The target is an FkbM family methyltransferase from Rhodobacterales.

Target sequence: MDFDPAKLAEFTGRMVAGEPVGFPGLDLHACDISGRRFVFAVDMKRDPIQRALREGKFYEEEELSLVKSIFPFGGTFVDIGANVGNHSLYVASFLTAAKVIPFEPNPKALKLLLANIAMNGLTDRFDLSHLGQGVARSPGTGFGIEDRNRNLGAARMRAGEGEIRVTTGDIALVNDAPDFIKIDVEGMEIDVLCGLRETIARCQPALLVEVDRDNDTAFHALLDEIGYCVVQTLQHYRQNKNYVVKPRPDDAAGQG

Starting nanobody, numbered sequentially along its chain: EVQLVESGGGVVQPGGSLRLSCAASGFNNDKTIQYWYRQAAGIERELIASIWKVRSRNYVDSVKGRFTISRDNSENTMYLQMNSLRAEDTGLYYCTAKVSVDPLGRKRGTKQYWGQGTLVTVSS

Co-folded model of the target and the binder:
Amino acid sequence: MDFDPAKLAEFTGRMVAGEPVGFPGLDLHACDISGRRFVFAVDMKRDPIQRALREGKFYEEEELSLVKSIFPFGGTFVDIGANVGNHSLYVASFLTAAKVIPFEPNPKALKLLLANIAMNGLTDRFDLSHLGQGVARSPGTGFGIEDRNRNLGAARMRAGEGEIRVTTGDIALVNDAPDFIKIDVEGMEIDVLCGLRETIARCQPALLVEVDRDNDTAFHALLDEIGYCVVQTLQHYRQNKNYVVKPRPDDAAGQG
Amino acid sequence: EVQLVESGGGVVQPGGSLRLSCAASGFNNDKTIQYWYRQAAGIERELIASIWKVRSRNYVDSVKGRFTISRDNSENTMYLQMNSLRAEDTGLYYCTAKVSVDPLGRKRGTKQYWGQGTLVTVSS
């Protein structure tokens, strides 16, 4: 069965069952990273993430080093805005993750993500059941994808522009115990976090959040509300920052 | 009701082998992450192996190549095959599972369940 975004659930079901699947129209690039052979699916020469993979490295190595220092052996990693799978593939390959749970609504990214998982023998480390859905403050429908030329990672969801369904992290992850959640959703990060309040309270995961400049004040207000503090800030572009955040250390008066 | 019962511990000489069993009930093994921990005297519990799916198995470096985690879903039993045992492998071995519990049939909280442990002694 060849990849078809209209039949995503059937396709992922076959892939998980070990049945034949196809990814027509992708270029393949083989490389070695840290003593491990990878085969990456690529289709966009100027895309920054795909360029890094073609050069034999993962994108955002500093952020991945911080994830490595925090992510526990045998943990669950959630990748909201997984794109082509850069962070998910790194965590599944090198960080002894028991389970990786990606979310990606964009069909163009989904094809590359699924191909990268399959070709690197990682299917059994992934829960693919939430792919094709967006993550938001509330469940809903009617979202579209606004593409950006030359940058797959800059694509955005827009309400009222299509038929993409959205869920909340609390709905999707009710049966999971995430240890680390990455959020990179191009302006929807506050909505995503609002839909994760129950999961955050229950599991106290570490978070890596890419925050648009316009959302920076709201993000810090939300951290105060949920009892989290910034561990590290990284900035590669003027328009956003990457924050690593953890639960604020308890004091004796606040111990539950 | 979720239950986990370890068995197969005992006394063995260095270089010997043991196979631990974890009989489980009250959850679907197929959808549940299970773990082996061990605890030596005076030390915190150490996670040593995990399993979710047959090709999602992890080991800490100190046991990699010597220990094998496996699961038989038809028997609801997880195993730890321990080969080339060393004195430092002595300790109390626990199986655990992270199992979702839905008190009202709609939302589920994740709860970690523990067995009582089985003692492994590697005498030199």

All structures and outcomes here are computed rather than measured, and real binding may differ.

Problem: How does the starting nanobody respond to Trp52→Tyr/Ser56→Ile?

Solution: Predicted affinity is far lower, so the start remains the parent. In its CDR2 loop, Trp52 lies against target Ala98, Lys99, Arg125, Phe126 and Asp127, while Ser56 hydrogen-bonds to the target's Ala98 backbone. Tyrosine offers less surface and isoleucine lacks a hydroxyl, so either swap could explain why the candidate has no reliable pose.

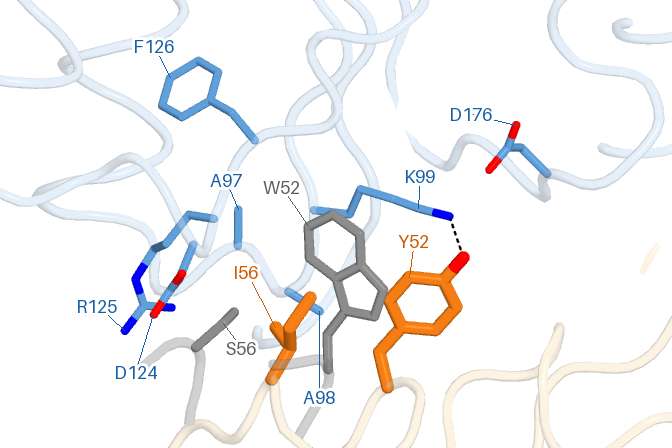
Trp52→Tyr/Ser56→Ile near target Ala98, Lys99 and Arg125, with old side chains gray, new ones orange and target residues blue. Only one of the repeated predictions is pictured each time, with dashes for its possible hydrogen bonds; some don't hold up in repeat predictions, and the text doesn't count them.

Problem: What follows from Ile33→Pro/Trp52→Leu?

Solution: The calculation strongly disfavors the pair and cannot place the binder with confidence. The parent's Ile33 and Trp52 both touch target Ala98. Proline may distort CDR1, and leucine probably cannot cover the patch that tryptophan spans.

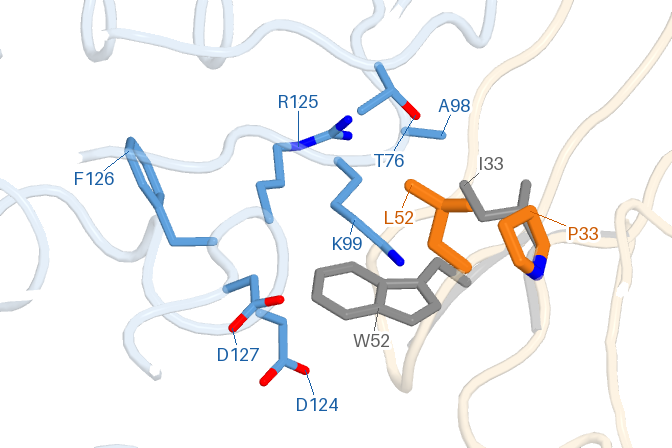
Ile33→Pro/Trp52→Leu beside target Ala98, Lys99 and Phe126.

Problem: How does Lys31→Asn/Ser56→Ile compare with the parent?

Solution: It is a large predicted loss, with an uncertain binding mode. Binder Lys31 only grazes target Lys99 in the parent, so suspicion falls on replacing the small, hydrogen-bonding Ser56, although that swap is not tested alone.

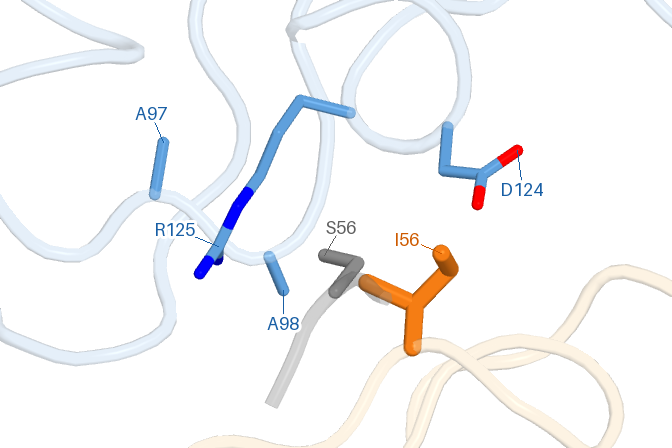
Ser56→Ile near target Ala98 and Arg125.

Problem: What does Trp52→Met/Gly109→Asp do?

Solution: It is predicted to destabilize the complex greatly, and no convincing pose emerges. Flexible methionine may be a poor substitute for a broad, rigid ring. Binder Gly109 merely brushes target Arg202, but aspartate could also restrict the CDR3 backbone.

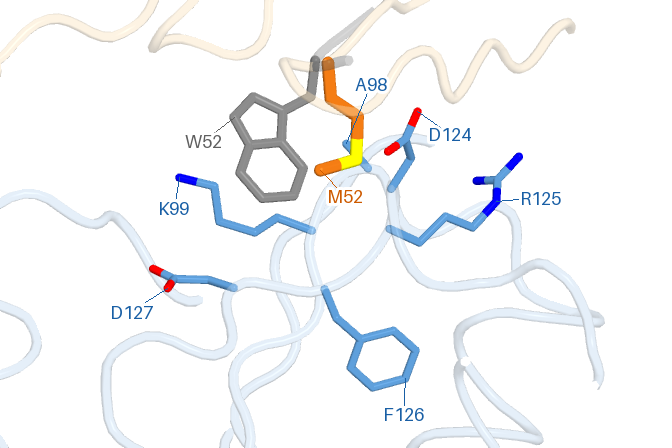
Trp52→Met among target Lys99, Arg125 and Phe126.

Problem: Where does a candidate carrying Trp52→Thr/Ser100→Val rank?

Solution: Its predicted affinity falls far below the parent's, and its placement is unresolved. Binder Ser100 makes only glancing contact with target Asn175 and Asp176 in the parent. The likelier cause is shrinking the well-packed tryptophan to threonine.

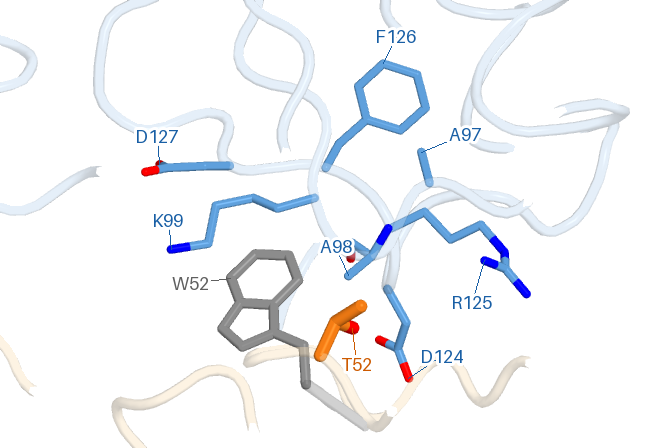
Trp52→Thr facing target Ala98, Lys99 and Asp127.

Problem: What is the effect of Ile33→Trp/Lys53→Arg?

Solution: The candidate is heavily disfavored by the calculation and lacks a dependable pose. In the parent, Ile33 rests on target Ala98 and Lys53 on target Asp124. Arginine keeps the positive charge, so crowding by tryptophan seems more likely, though both swaps may contribute.

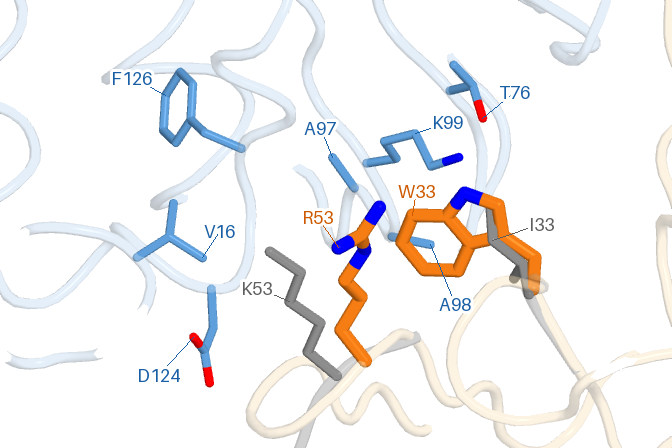
Ile33→Trp/Lys53→Arg with target Ala98 and Asp124.

Problem: How does Tyr35→Arg/Arg55→His fare?

Solution: A large predicted loss results. Binder Arg35 still hydrogen-bonds to the target's Gly74 backbone but loses tyrosine's packing there. Binder His55 touches and hydrogen-bonds to target Asp124, yet the salt bridge is gone, as expected for a mostly neutral side chain. Hydrogen bonds alone apparently do not replace the lost packing and charge pairing.

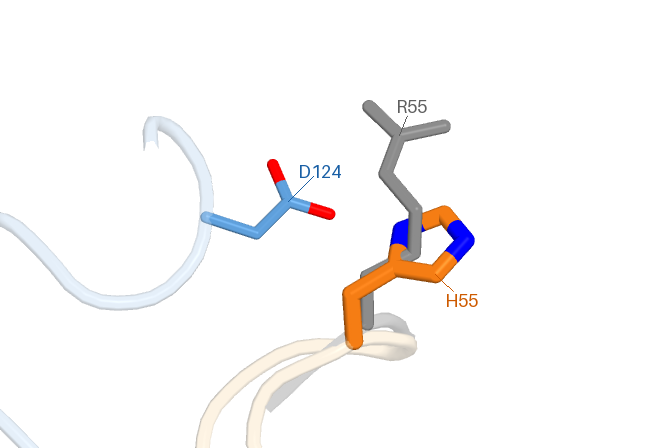
Arg55→His beside target Asp124.

Problem: What happens with Val54→Pro/Arg108→Phe?

Solution: Predicted affinity is higher, and this candidate becomes the parent. The contacts do not explain why: binder position 54 skims target Asp124 before and after, and neither residue at 108 engages the target consistently. Proline may stiffen CDR2 in a useful shape.

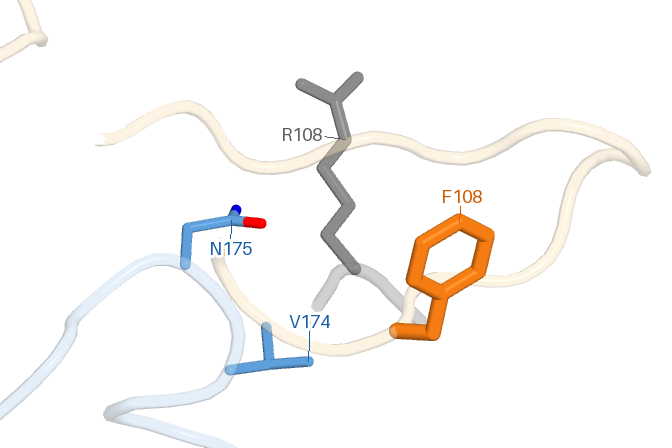
Arg108→Phe with target Val174 and Asn175.

Problem: How does this parent respond to Val101→Pro/Phe108→Arg/Gln112→Leu?

Solution: The calculation favors the trio, and all three are carried forward. None of the replaced CDR3 residues holds a lasting target contact. Now binder Pro101 leans on target Arg202 and the restored Arg108 forms a salt bridge with target Asp250, while Leu112 stays unengaged. Hydrogen bonds involving backbone atoms also appear from binder Lys31, Ser100 and Gly109 to target Lys99, Asp176 and Arg202, respectively. This suggests a better-seated loop, though no single swap can claim the credit.

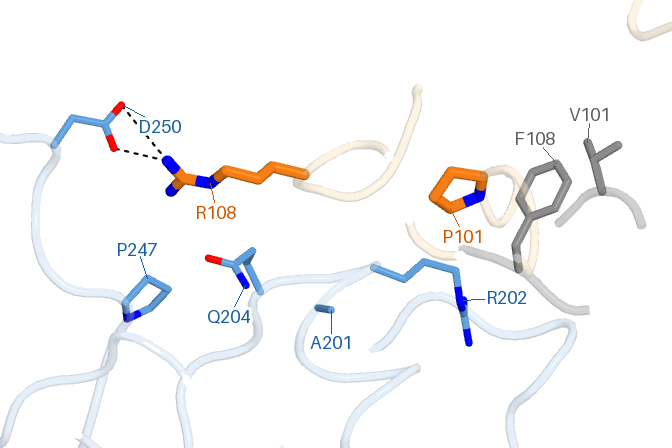
Val101→Pro/Phe108→Arg near target Arg202 and Asp250.

Problem: What comes of Ser56→Arg/Gly109→Ser?

Solution: Predicted affinity drops sharply, and the binder's position becomes uncertain. Arginine may be too long for the space binder Ser56 occupies, and it brings positive charge near target Arg125. Replacing binder Gly109 could also disturb its backbone hydrogen bond with target Arg202.

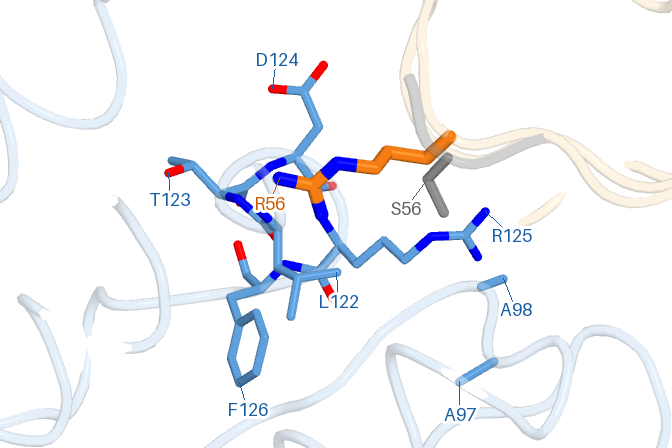
Ser56→Arg among target Ala98, Asp124 and Arg125.

Problem: How does Trp52→Leu/Pro101→Val/Thr110→Val affect the complex?

Solution: It is predicted to destabilize it severely. Of tryptophan's broad patch, binder Leu52 reaches only target Lys99. Binder Val101 loses proline's contact with target Arg202, and the hydrogen bond from binder Lys31 to target Lys99 disappears. Val110 preserves the packing against target Ala177, which points toward the other two swaps.

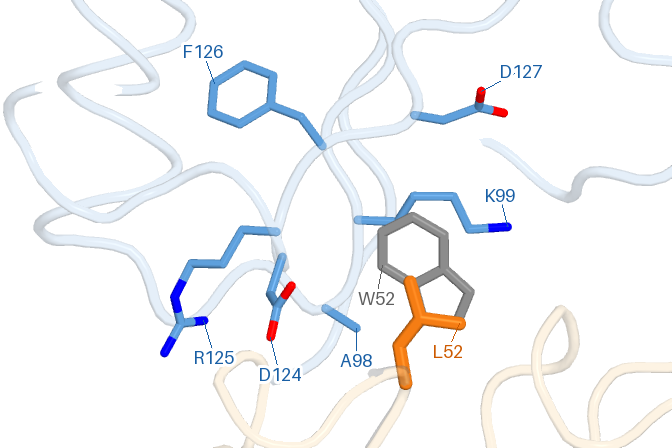
Trp52→Leu with target Lys99, Arg125 and Phe126.

Problem: What does Gly109→Arg do on its own?

Solution: It gives a predicted gain and joins the parent. Glycine's backbone hydrogen bond with target Arg202 gives way to a bond from Arg109 to the target's Ala201 backbone. Binder Thr110 takes over the backbone pairing with Arg202, and binder Ser100 settles against target Ala177, while Pro101 loses its packing. The long polar side chain seems to shift how CDR3 meets this target helix.

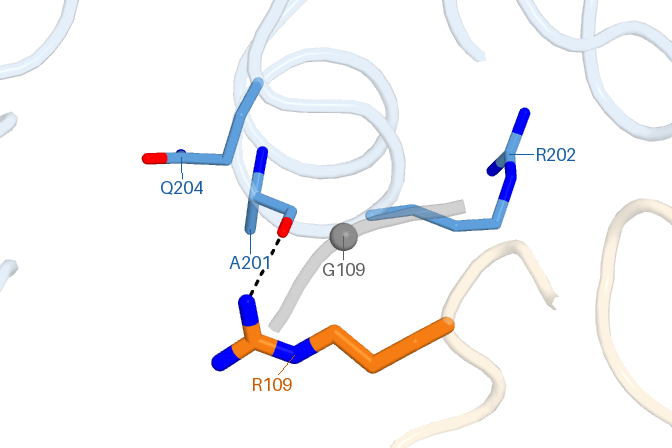
Gly109→Arg beside target Ala201, Arg202 and Gln204.

Problem: Where does Lys31→Phe/Tyr35→Asp stand against the parent?

Solution: It is strongly disfavored by the calculation, with no trustworthy pose. In this parent, Lys31 forms salt bridges with target Asp127 and Asp176, which phenylalanine cannot make. Aspartate at binder position 35 removes the ring that covers target Gly74. Either loss could be responsible.

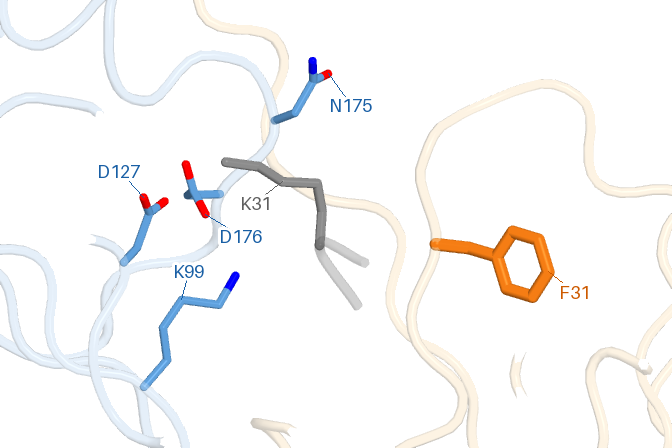
Lys31→Phe near target Lys99, Asp127 and Asp176.

Problem: What is the result of Asn58→Met/Arg109→Lys?

Solution: Predicted affinity is much lower. Binder Asn58 hydrogen-bonds to target Arg125 and the backbone of target Thr96 and Ala97, whereas methionine only rests against Thr96 and Arg125. Binder Lys109 loses arginine's bond to target Ala201. The pose also moves: binder Trp52 and Ser56 find new hydrogen bonds, but Trp52 and Lys53 lose packing. Asparagine's amide may help hold CDR2 in register.

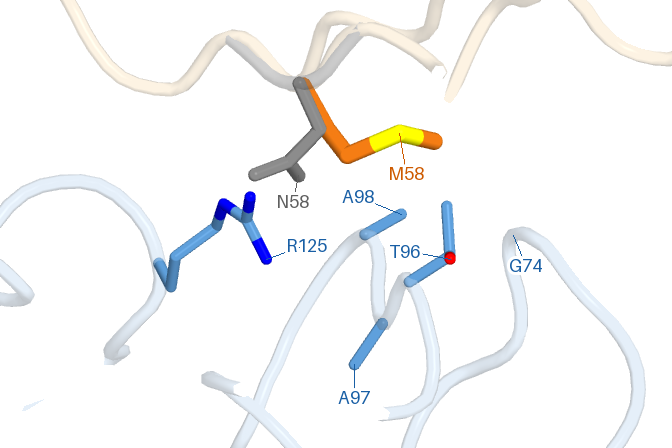
Asn58→Met with target Thr96, Ala97 and Arg125.

Problem: How does Tyr35→His/Tyr59→Val/Lys98→Asp perform?

Solution: The predicted loss is large, and the binding mode is unclear. Binder Lys98 lies against target Ala177 and pairs with target Asp179, so aspartate probably turns attraction into repulsion. The shorter histidine may miss target Gly74, while binder Tyr59 has only marginal contact with target Phe73 to lose.

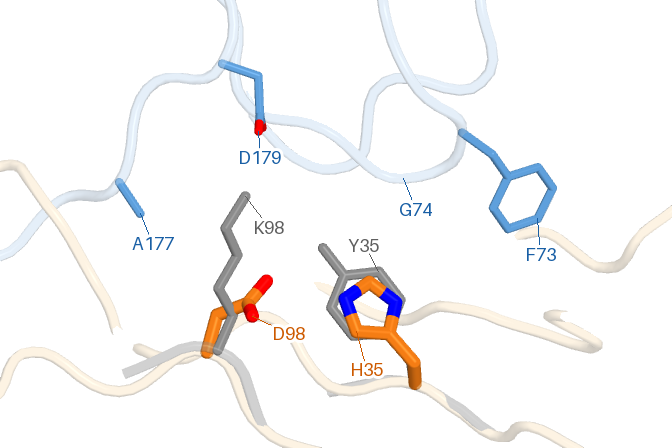
Tyr35→His/Lys98→Asp near target Gly74, Ala177 and Asp179.

The best design overall carries Val54→Pro/Val101→Pro/Gly109→Arg/Gln112→Leu, and its predicted affinity is far higher than the start's.

Final sequence: EVQLVESGGGVVQPGGSLRLSCAASGFNNDKTIQYWYRQAAGIERELIASIWKPRSRNYVDSVKGRFTISRDNSENTMYLQMNSLRAEDTGLYYCTAKVSPDPLGRKRRTKLYWGQGTLVTVSS

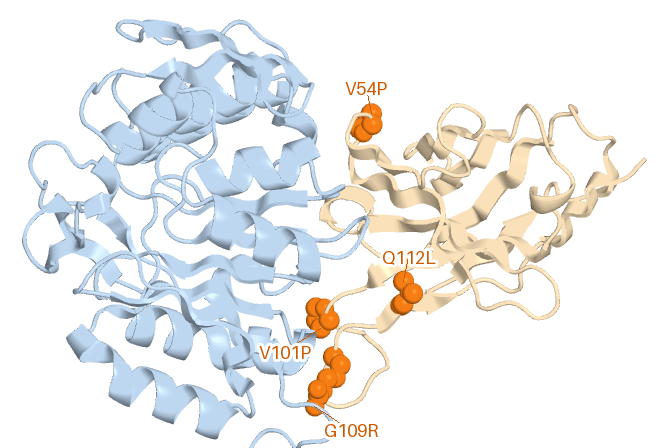
The final complex, with the target pale blue, the binder pale orange and side chains that differ from the start as orange spheres.

Against this target, the predictions favor a binder anchored through CDR2. That means a broad tryptophan at 52 over target Ala98, Lys99 and Arg125 through Asp127, a small serine at 56, and an asparagine at 58 bonding to exposed target backbone. Binder Tyr35 covers target Gly74, while the hydrophobic binder residues Leu47 and Val60 meet target Phe73.

They also favor positive side chains at binder positions 31, 55 and 98, facing target aspartates, and arginine at 109 reaching the target's Ala201 backbone. Prolines at binder positions 54 and 101 accompany predicted gains, but only Gly109→Arg is tested alone, so the other preferences are inferred. On that evidence, avoid shrinking binder Trp52, enlarging Ser56, replacing Ile33, Tyr35 or Asn58, and removing the charges that pair with the target's aspartates.